Designing a minibinder against a DUF3127 domain-containing protein

The target is a DUF3127 domain-containing protein from Prevotellaceae, and the sequence used here may be one domain of it. The binder is a helical miniprotein of 63 residues.

Target sequence: MEKRFFKVKALMEVKSGKSQNGNDWKTREVVLEADEKVMYPDVIVASLFGDAVDKFEFKENTTLWADFAFRAHEYQGRWFNDVRISNFGEDNRSF

Starting binder sequence: SFEYSEEERATYLGMAEDALEEGLTIEEFRNFFPSSMAAYAEAFDSNEAMRRFLREFVRELRQ

Co-folded model of the target and the binder:
Amino acid sequence: MEKRFFKVKALMEVKSGKSQNGNDWKTREVVLEADEKVMYPDVIVASLFGDAVDKFEFKENTTLWADFAFRAHEYQGRWFNDVRISNFGEDNRSF
Amino acid sequence: SFEYSEEERATYLGMAEDALEEGLTIEEFRNFFPSSMAAYAEAFDSNEAMRRFLREFVRELRQ
């Protein structure tokens, strides 16, 4: 399967806390721009959860491959997108 | 809840429980949750509506 490659456009603040059950939680949003030579490359705002936050070590303006899980939820007749990074890895195309 | 991964579900449950315990306003909700969830702030008519949404969300995440 072909990988799709992205450049990290922004890394949002890591948020964390402890649930009432004592389980730690962690999340981070990232903004990824498709690393493609087009006038208006796709831009995706996507979330990382749990251990993925720590494993996502890419800095702004670096490239990676990523896969996504797309969800949508309805509330009072409006639909809301929910995008999660489901998998990611290093960009090895330079070799 | 059946649409979420286990890590996603655990995270949202923790966040929603914290939000209810802290008594967040709509503005605080908007700044606390990921962008997809924060967008719901635009649909709430009141802080009470937001809290009802969060209570239902917690119930759903717990199954």
């Amino acid at each position: 399967m072909e990988k799709r490659f992205f450049k990290v456009k922004a890394l949002m603040e890591v948020k964390s806390g402890k649930s009432q059950n004592g389980n730690d939680w962690k999340t981070r949003e990232v903004v990824l721009e498709a690393d493609e030579k087009v006038m208006y490359p796709d831009v995706i705002v996507a979330s990382l959860f749990g251990d993925a936050v720590d494993k996502f070590e890419f800095k702004e303006n670096t490239t990676l491959w990523a896969d996504f899980a797309f969800r949508a939820h309805e509330y009072q007749g409006r639909w809301f997108n929910d995008v999660r990074i489901s998998n990611f890895g290093e960009d090895n195309r330079s070799f | 809840s059946f649409e979420y991964s286990e890590e996603e579900r655990a995270t949202y449950l923790g966040m929603a429980e914290d939000a209810l315990e802290e008594g967040l306003t709509i503005e605080e909700f908007r700044n606390f949750f990921p962008s997809s969830m924060a967008a719901y702030a635009e649909a709430f008519d009141s802080n009470e509506a937001m809290r009802r949404f969060l209570r239902e969300f917690v119930r759903e995440l717990r199954q």

The site is formed mostly by beta strands. On them the target displays the rings of Trp25, Phe49, His73, Tyr75 and Phe80 among charged residues such as Lys15, Glu29, Arg78, Asp82 and Arg84, while a loop supplies Gln20. The binder's first helix lies across target Phe49 and Trp25, and its third and fourth helices meet target Tyr75.

All structures and binding effects described here come from computation, and none has been measured. Each mutant is made from the binder that is the best design so far and is compared with it.

1. The binder bearing alanine 43 to leucine is predicted to engage the target about as tightly as the starting design does. In helix 3, alanine touches target Tyr75, and leucine reaches Arg78 and Phe80 as well. Binder Ser36, however, loses its hydrogen bond to target Asp82, which may offset the added packing. The mutation is not kept.

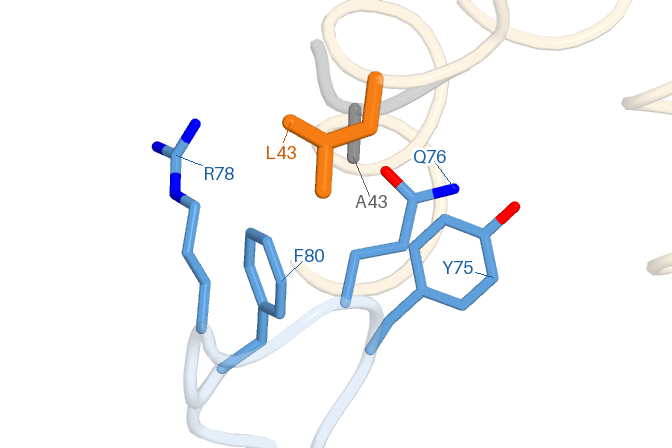
Alanine 43 to leucine, with the old side chain in gray, the new one in orange, and target Tyr75, Gln76, Arg78 and Phe80 in blue. The close-ups each come from a single predicted structure, whose polar contacts are dashed; only those that persist from model to model count as bonds in the text.

2. The mutant with glycine 14 to aspartate and proline 34 to threonine loses to the starting design on predicted affinity. Binder Asp14, in helix 1, rests against target Ser19 and Trp25, which glycine only grazes. In the loop, threonine meets target Glu29 as proline does. A partly buried charge or a looser loop could be responsible, and both mutations are dropped.

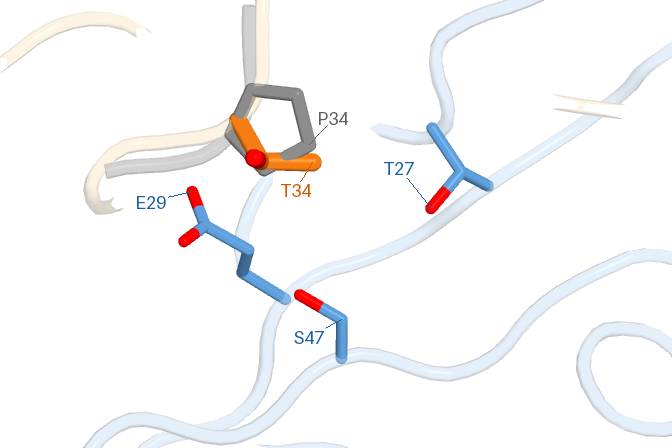
Proline 34 to threonine, with target Thr27, Glu29 and Ser47.

3. Aspartate 18 to asparagine gives a predicted gain in affinity. Both side chains hydrogen-bond from helix 1 to target Trp25, but asparagine also lies against that ring and bonds to the backbone of target Lys18. An amide can donate hydrogen bonds where a carboxylate cannot, which probably helps. Binder Arg62 also gains a bond to target Gln20. This becomes the best design so far.

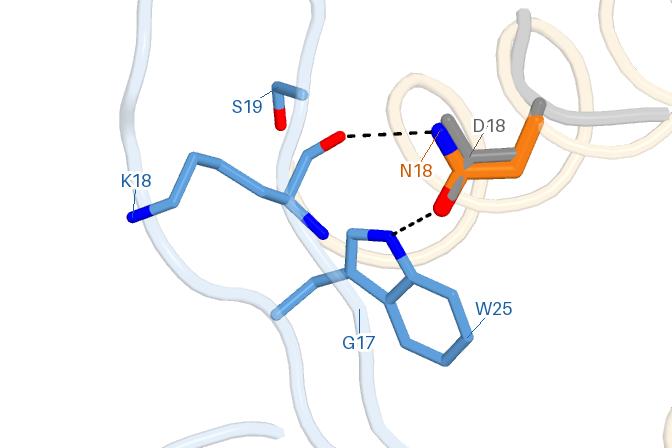
Aspartate 18 to asparagine, with target Gly17, Lys18, Ser19 and Trp25.

4. With asparagine 18 to tyrosine and arginine 62 to lysine, the binder is expected to hold the target less tightly than the best design so far does. Neither new side chain finds a lasting partner. Position 18 gives up its hydrogen bonds to target Lys18 and Trp25, while position 62, in helix 4, releases target Gln20, as do binder Glu17 and Glu21.

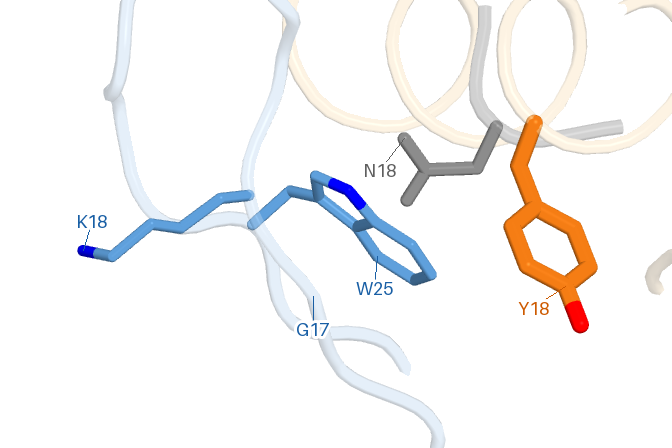
Asparagine 18 to tyrosine, with target Gly17, Lys18 and Trp25.

5. The mutant combining serine 35 to arginine, serine 36 to leucine and alanine 39 to methionine trails the best design so far on computed affinity. The two loop serines make side-chain hydrogen bonds to target Glu29 and Asp82. Their replacements trade these for packing against target Val45, His73 and Phe80, while binder position 39 keeps its contact. Small hydroxyl groups may suit these target acids better.

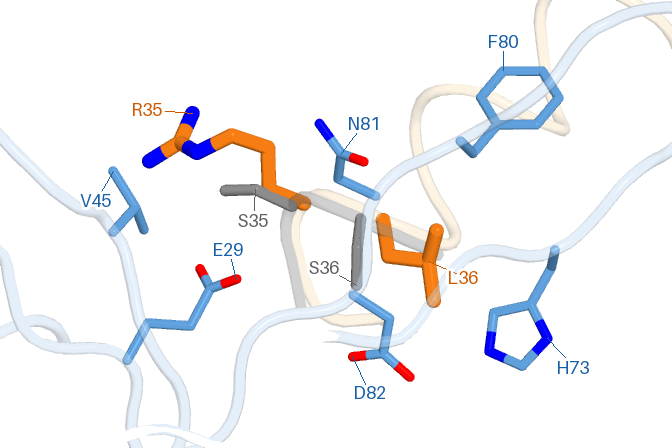
Serine 35 to arginine and serine 36 to leucine, with target Glu29, Val45, His73, Phe80 and Asp82.

6. Asparagine 18 to lysine, phenylalanine 32 to serine and alanine 43 to threonine together bring a predicted loss of affinity. Position 18 no longer holds the target, and binder Ser32, in helix 2, lacks the ring that leaned on target Trp25. Binder Thr43 still meets target Tyr75. Stripping two partners from the tryptophan is a plausible cause.

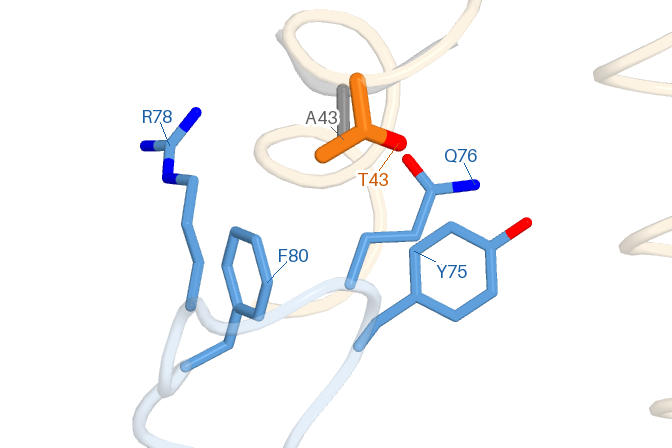
Alanine 43 to threonine, with target Tyr75, Gln76, Arg78 and Phe80.

7. Carrying asparagine 18 to tyrosine alone, the binder is modelled as engaging less tightly than the best design so far. The hydrogen bonds to target Lys18 and Trp25 disappear again, and new contacts elsewhere do not make up for them. This substitution is therefore unfavorable even without the lysine of mutant 4, presumably because a large ring cannot reproduce the amide's geometry.

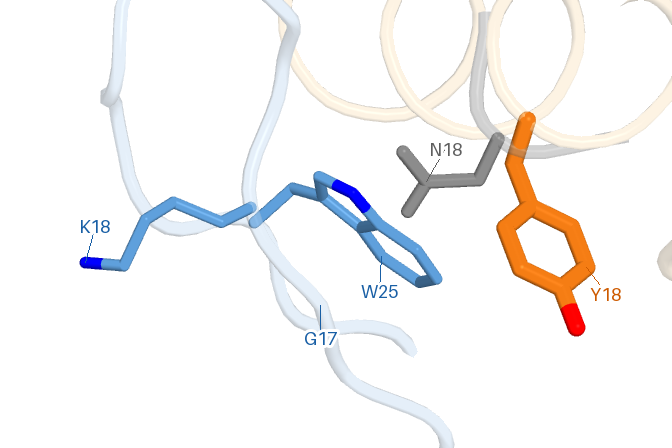
Asparagine 18 to tyrosine, shown beside target Gly17, Lys18 and Trp25.

8. The mutant with glutamate 8 to proline, asparagine 18 to valine and tyrosine 40 to tryptophan falls behind on predicted affinity. Proline removes a salt bridge to target Arg84 and may strain helix 1. Valine cannot make the asparagine's hydrogen bonds, and binder Trp40 keeps target Tyr75 and Phe80 but leaves His73. Any of the three could contribute.

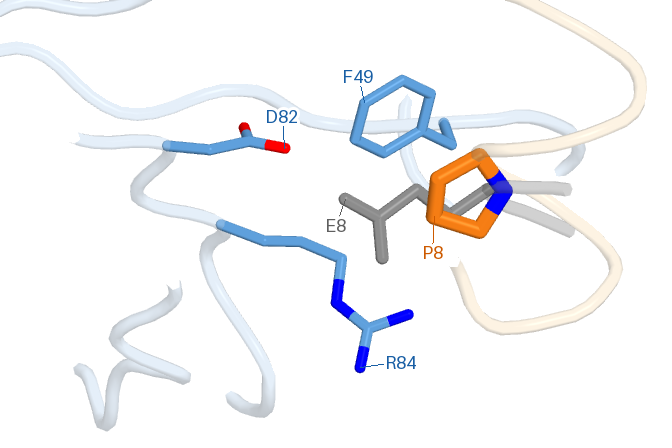
Glutamate 8 to proline, with target Phe49, Asp82 and Arg84.

9. Glutamate 3 to tyrosine with glutamate 7 to isoleucine yields a computed affinity gain. Binder position 3, in the opening loop, exchanges a backbone hydrogen bond to target Arg71 for packing against Trp79. Binder Ile7 meets target Phe49, as the glutamate does. Less polar side chains plausibly suit these rings, though the two effects cannot be separated. Both mutations are carried forward.

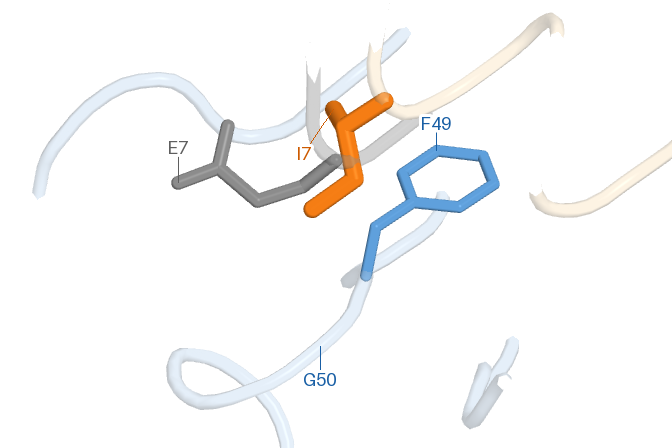
Glutamate 7 to isoleucine, with target Phe49 and Gly50.

10. The binder bearing proline 34 to leucine is predicted to grip less tightly than the best design so far. Proline now only brushes the target, whereas leucine settles against target Thr27, Glu29 and Phe49. Yet the binder's first three residues lose contacts. Proline may matter for loop shape, which would also fit mutant 2.

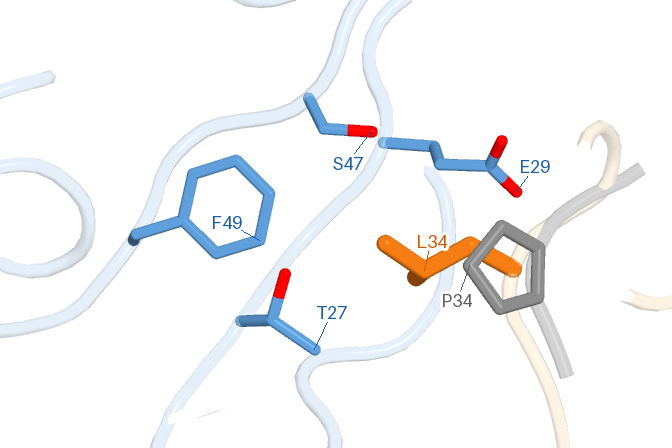
Proline 34 to leucine, with target Thr27, Glu29, Ser47 and Phe49.

11. Against the best design so far, the mutant with phenylalanine 32 to tyrosine, methionine 37 to histidine and alanine 43 to aspartate wins by a wide margin on predicted affinity. Binder Tyr32 stays on target Trp25 but leaves Lys15. Binder His37 lies against target His73, which methionine scarcely reaches, and binder Asp43 replaces a glancing contact with a salt bridge to target Arg78. That charge pair is an attractive explanation, but no mutant isolates it. All three mutations are kept.

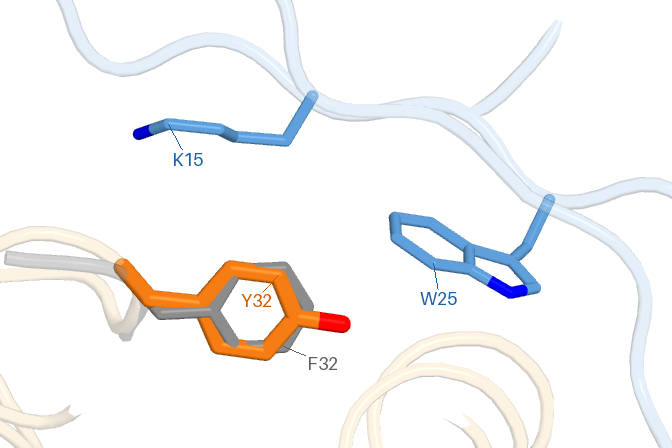
Phenylalanine 32 to tyrosine, with target Lys15 and Trp25.

12. Tyrosine 3 to histidine produces a predicted loss of affinity. In the best design so far, the tyrosine rests on target His73, while histidine makes no stable contact. Binder Glu8 regains its salt bridge to target Arg84, but the larger ring appears to be worth more.

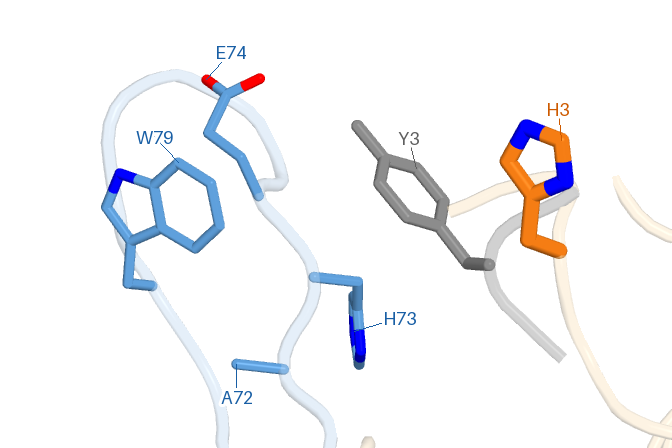
Tyrosine 3 to histidine, with target Ala72, His73, Glu74 and Trp79.

13. With phenylalanine 53 to asparagine, the binder is expected to bind less tightly than the best design so far. Both residues touch target Tyr75 from helix 4, and asparagine adds a hydrogen bond to it, while binder Tyr3 loses target His73. The new bond seems a poor exchange for an aromatic ring, which may also support the binder's fold.

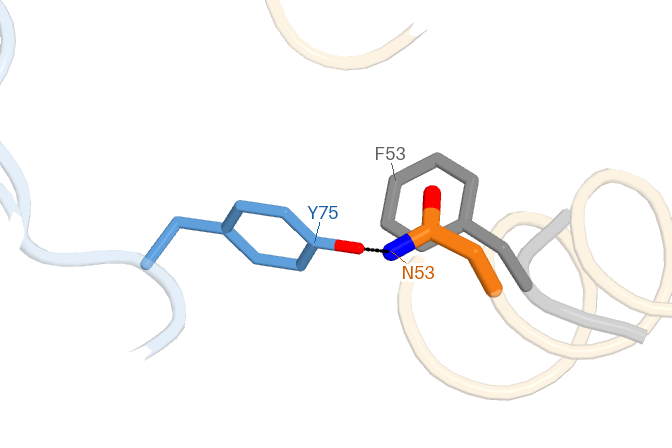
Phenylalanine 53 to asparagine, with target Tyr75.

14. The tyrosine 4 to leucine mutant loses heavily on computed affinity. This loop tyrosine only skims target His73 and Asp82. Leucine presses against that aspartate, and binder Tyr3 slips off target His73. A nonpolar group beside a carboxylate may be costly, but the contacts do not explain so large a loss.

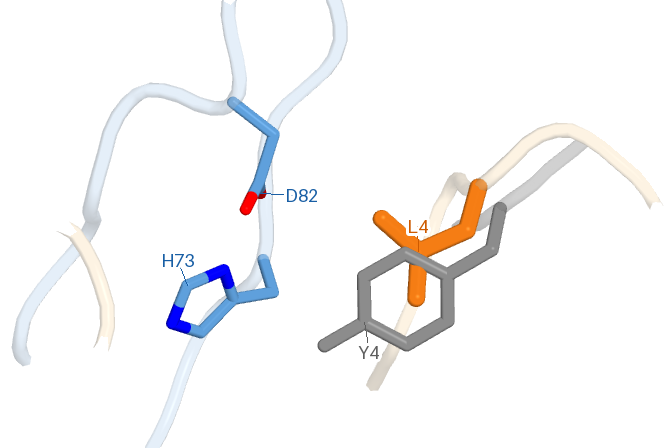
Tyrosine 4 to leucine, with target His73 and Asp82.

15. Alanine 39 to phenylalanine, tyrosine 40 to lysine and arginine 62 to lysine lead to a large predicted loss. Binder Tyr40, in helix 3, hydrogen-bonds to target His73 and nestles against Tyr75 and Phe80, and lysine does none of this. Binder Phe39 finds no partner, and position 62 loses its bond to target Gln20. The salt bridge to target Arg78 also goes, so the damage may be shared.

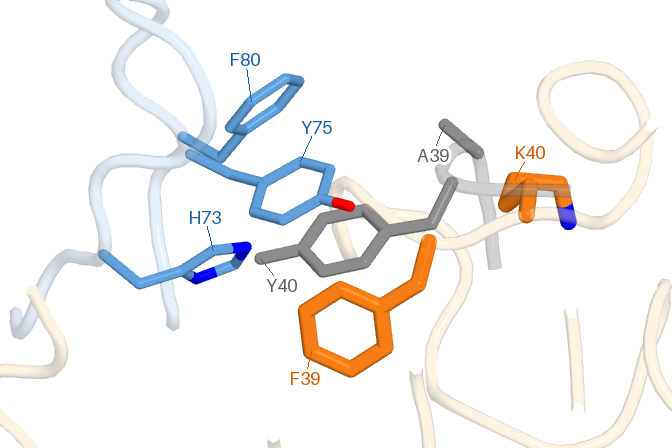
Alanine 39 to phenylalanine and tyrosine 40 to lysine, with target His73, Tyr75 and Phe80.

16. The binder bearing glutamate 17 to threonine is modelled as engaging far less tightly than the best design so far. Glutamate extends from helix 1 to lie against target Gln20 and hydrogen-bond to its backbone. Threonine hardly reaches it. No other contact changes, which suggests that this link to the target loop matters greatly.

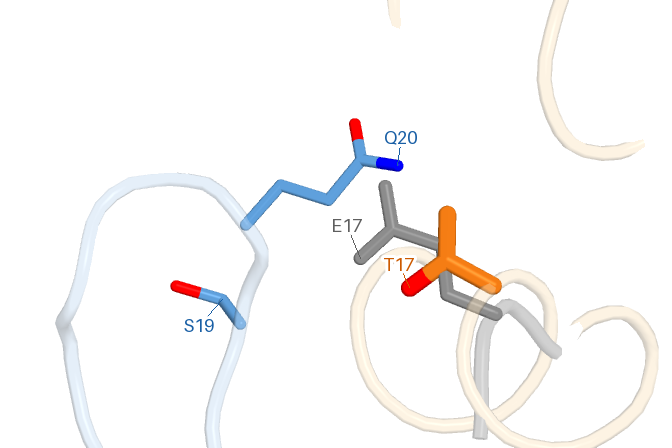
Glutamate 17 to threonine, with target Ser19 and Gln20.

17. The mutant with glycine 14 to serine, methionine 15 to leucine and glutamate 21 to alanine, all in helix 1, falls far behind on predicted affinity. Serine adds packing against target Ser19 and Trp25, but leucine loses target Thr27. Alanine cannot bond to target Gln20, and binder Glu17 and Arg62 lose their bonds to it too. Releasing that loop may account for much of the drop.

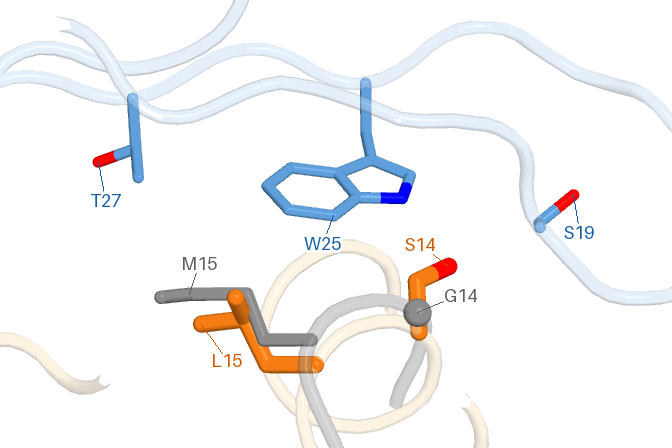
Glycine 14 to serine and methionine 15 to leucine, with target Ser19, Trp25 and Thr27.

18. Isoleucine 7 to asparagine, glutamate 8 to phenylalanine and tyrosine 12 to phenylalanine give a steep fall in computed affinity. All three original side chains touch target Phe49. Now binder Asn7 offers it a polar group, Phe8 shifts to target His73 and Asp82, and binder Phe12 loses contact. The packing around the target ring seems to come apart.

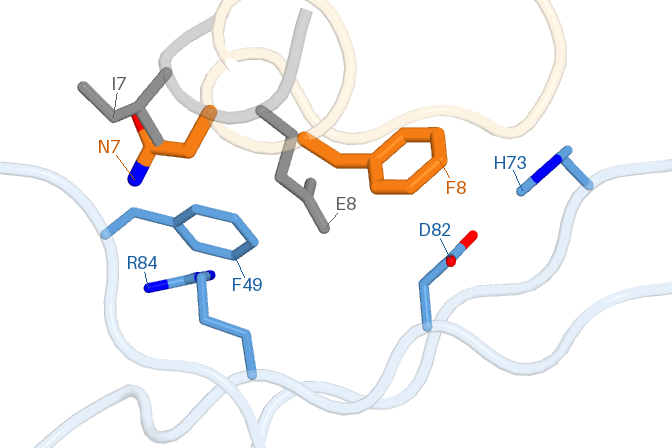
Isoleucine 7 to asparagine and glutamate 8 to phenylalanine, with target Phe49, His73, Asp82 and Arg84.

19. With glutamate 8 to lysine and glutamate 17 to glutamine, the binder is predicted to hold far less tightly than the best design so far. Lysine leaves target Arg84 for a salt bridge with Asp82, glutamine adds a hydrogen bond to target Gln20, and binder Tyr3 loses target His73. Repulsion from the target arginine is possible, but these contacts do not readily explain the result.

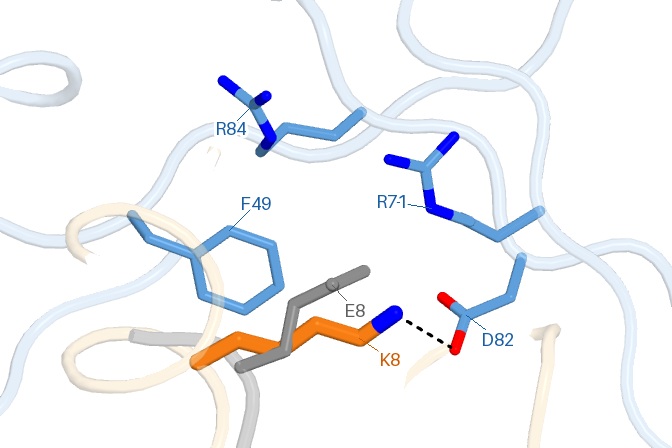
Glutamate 8 to lysine, with target Phe49, Arg71, Asp82 and Arg84.

The best design overall is mutant 11, which is predicted to bind far better than the start and has a confidently modelled interface. It carries glutamate 3 to tyrosine, glutamate 7 to isoleucine, aspartate 18 to asparagine, phenylalanine 32 to tyrosine, methionine 37 to histidine and alanine 43 to aspartate.

Final binder sequence: SFYYSEIERATYLGMAENALEEGLTIEEFRNYFPSSHAAYAEDFDSNEAMRRFLREFVRELRQ

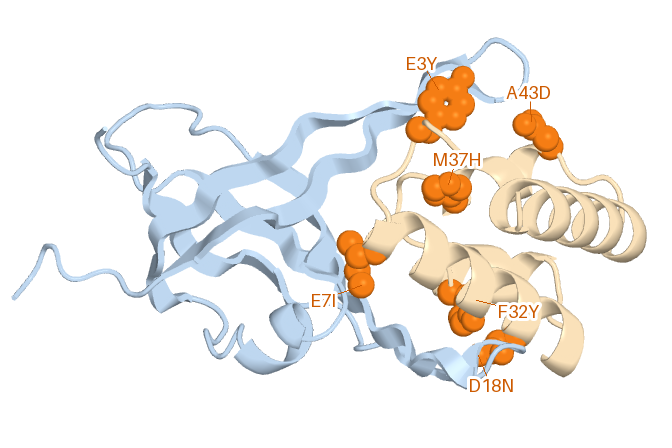
The whole final complex, with the target in pale blue, the binder in pale orange, and side chains that differ from the start as orange spheres.

The predictions favor a binder that covers the target's rings and places well-fitted polar groups beside them. On helix 1, binder Ile7, Glu8, Thr11, Tyr12 and Met15 cover the stretch from target Phe49 to Trp25. Single mutations support a small amide at binder position 18, for target Trp25 and the Lys18 backbone, and a glutamate at 17 that can reach target Gln20. They also support tyrosines at binder positions 3 and 4, proline at 34 and phenylalanine at 53.

With less certainty, because they were changed in groups, the predictions favor a nonpolar residue at binder position 7, rings at 32, 37 and 40, serines at 35 and 36, and an acid at 43 facing target Arg78. They argue against bulky or nonpolar residues at 18, against loosening the hydrogen bonds to target Gln20, and against trading a fitted side chain for another merely because it adds a contact.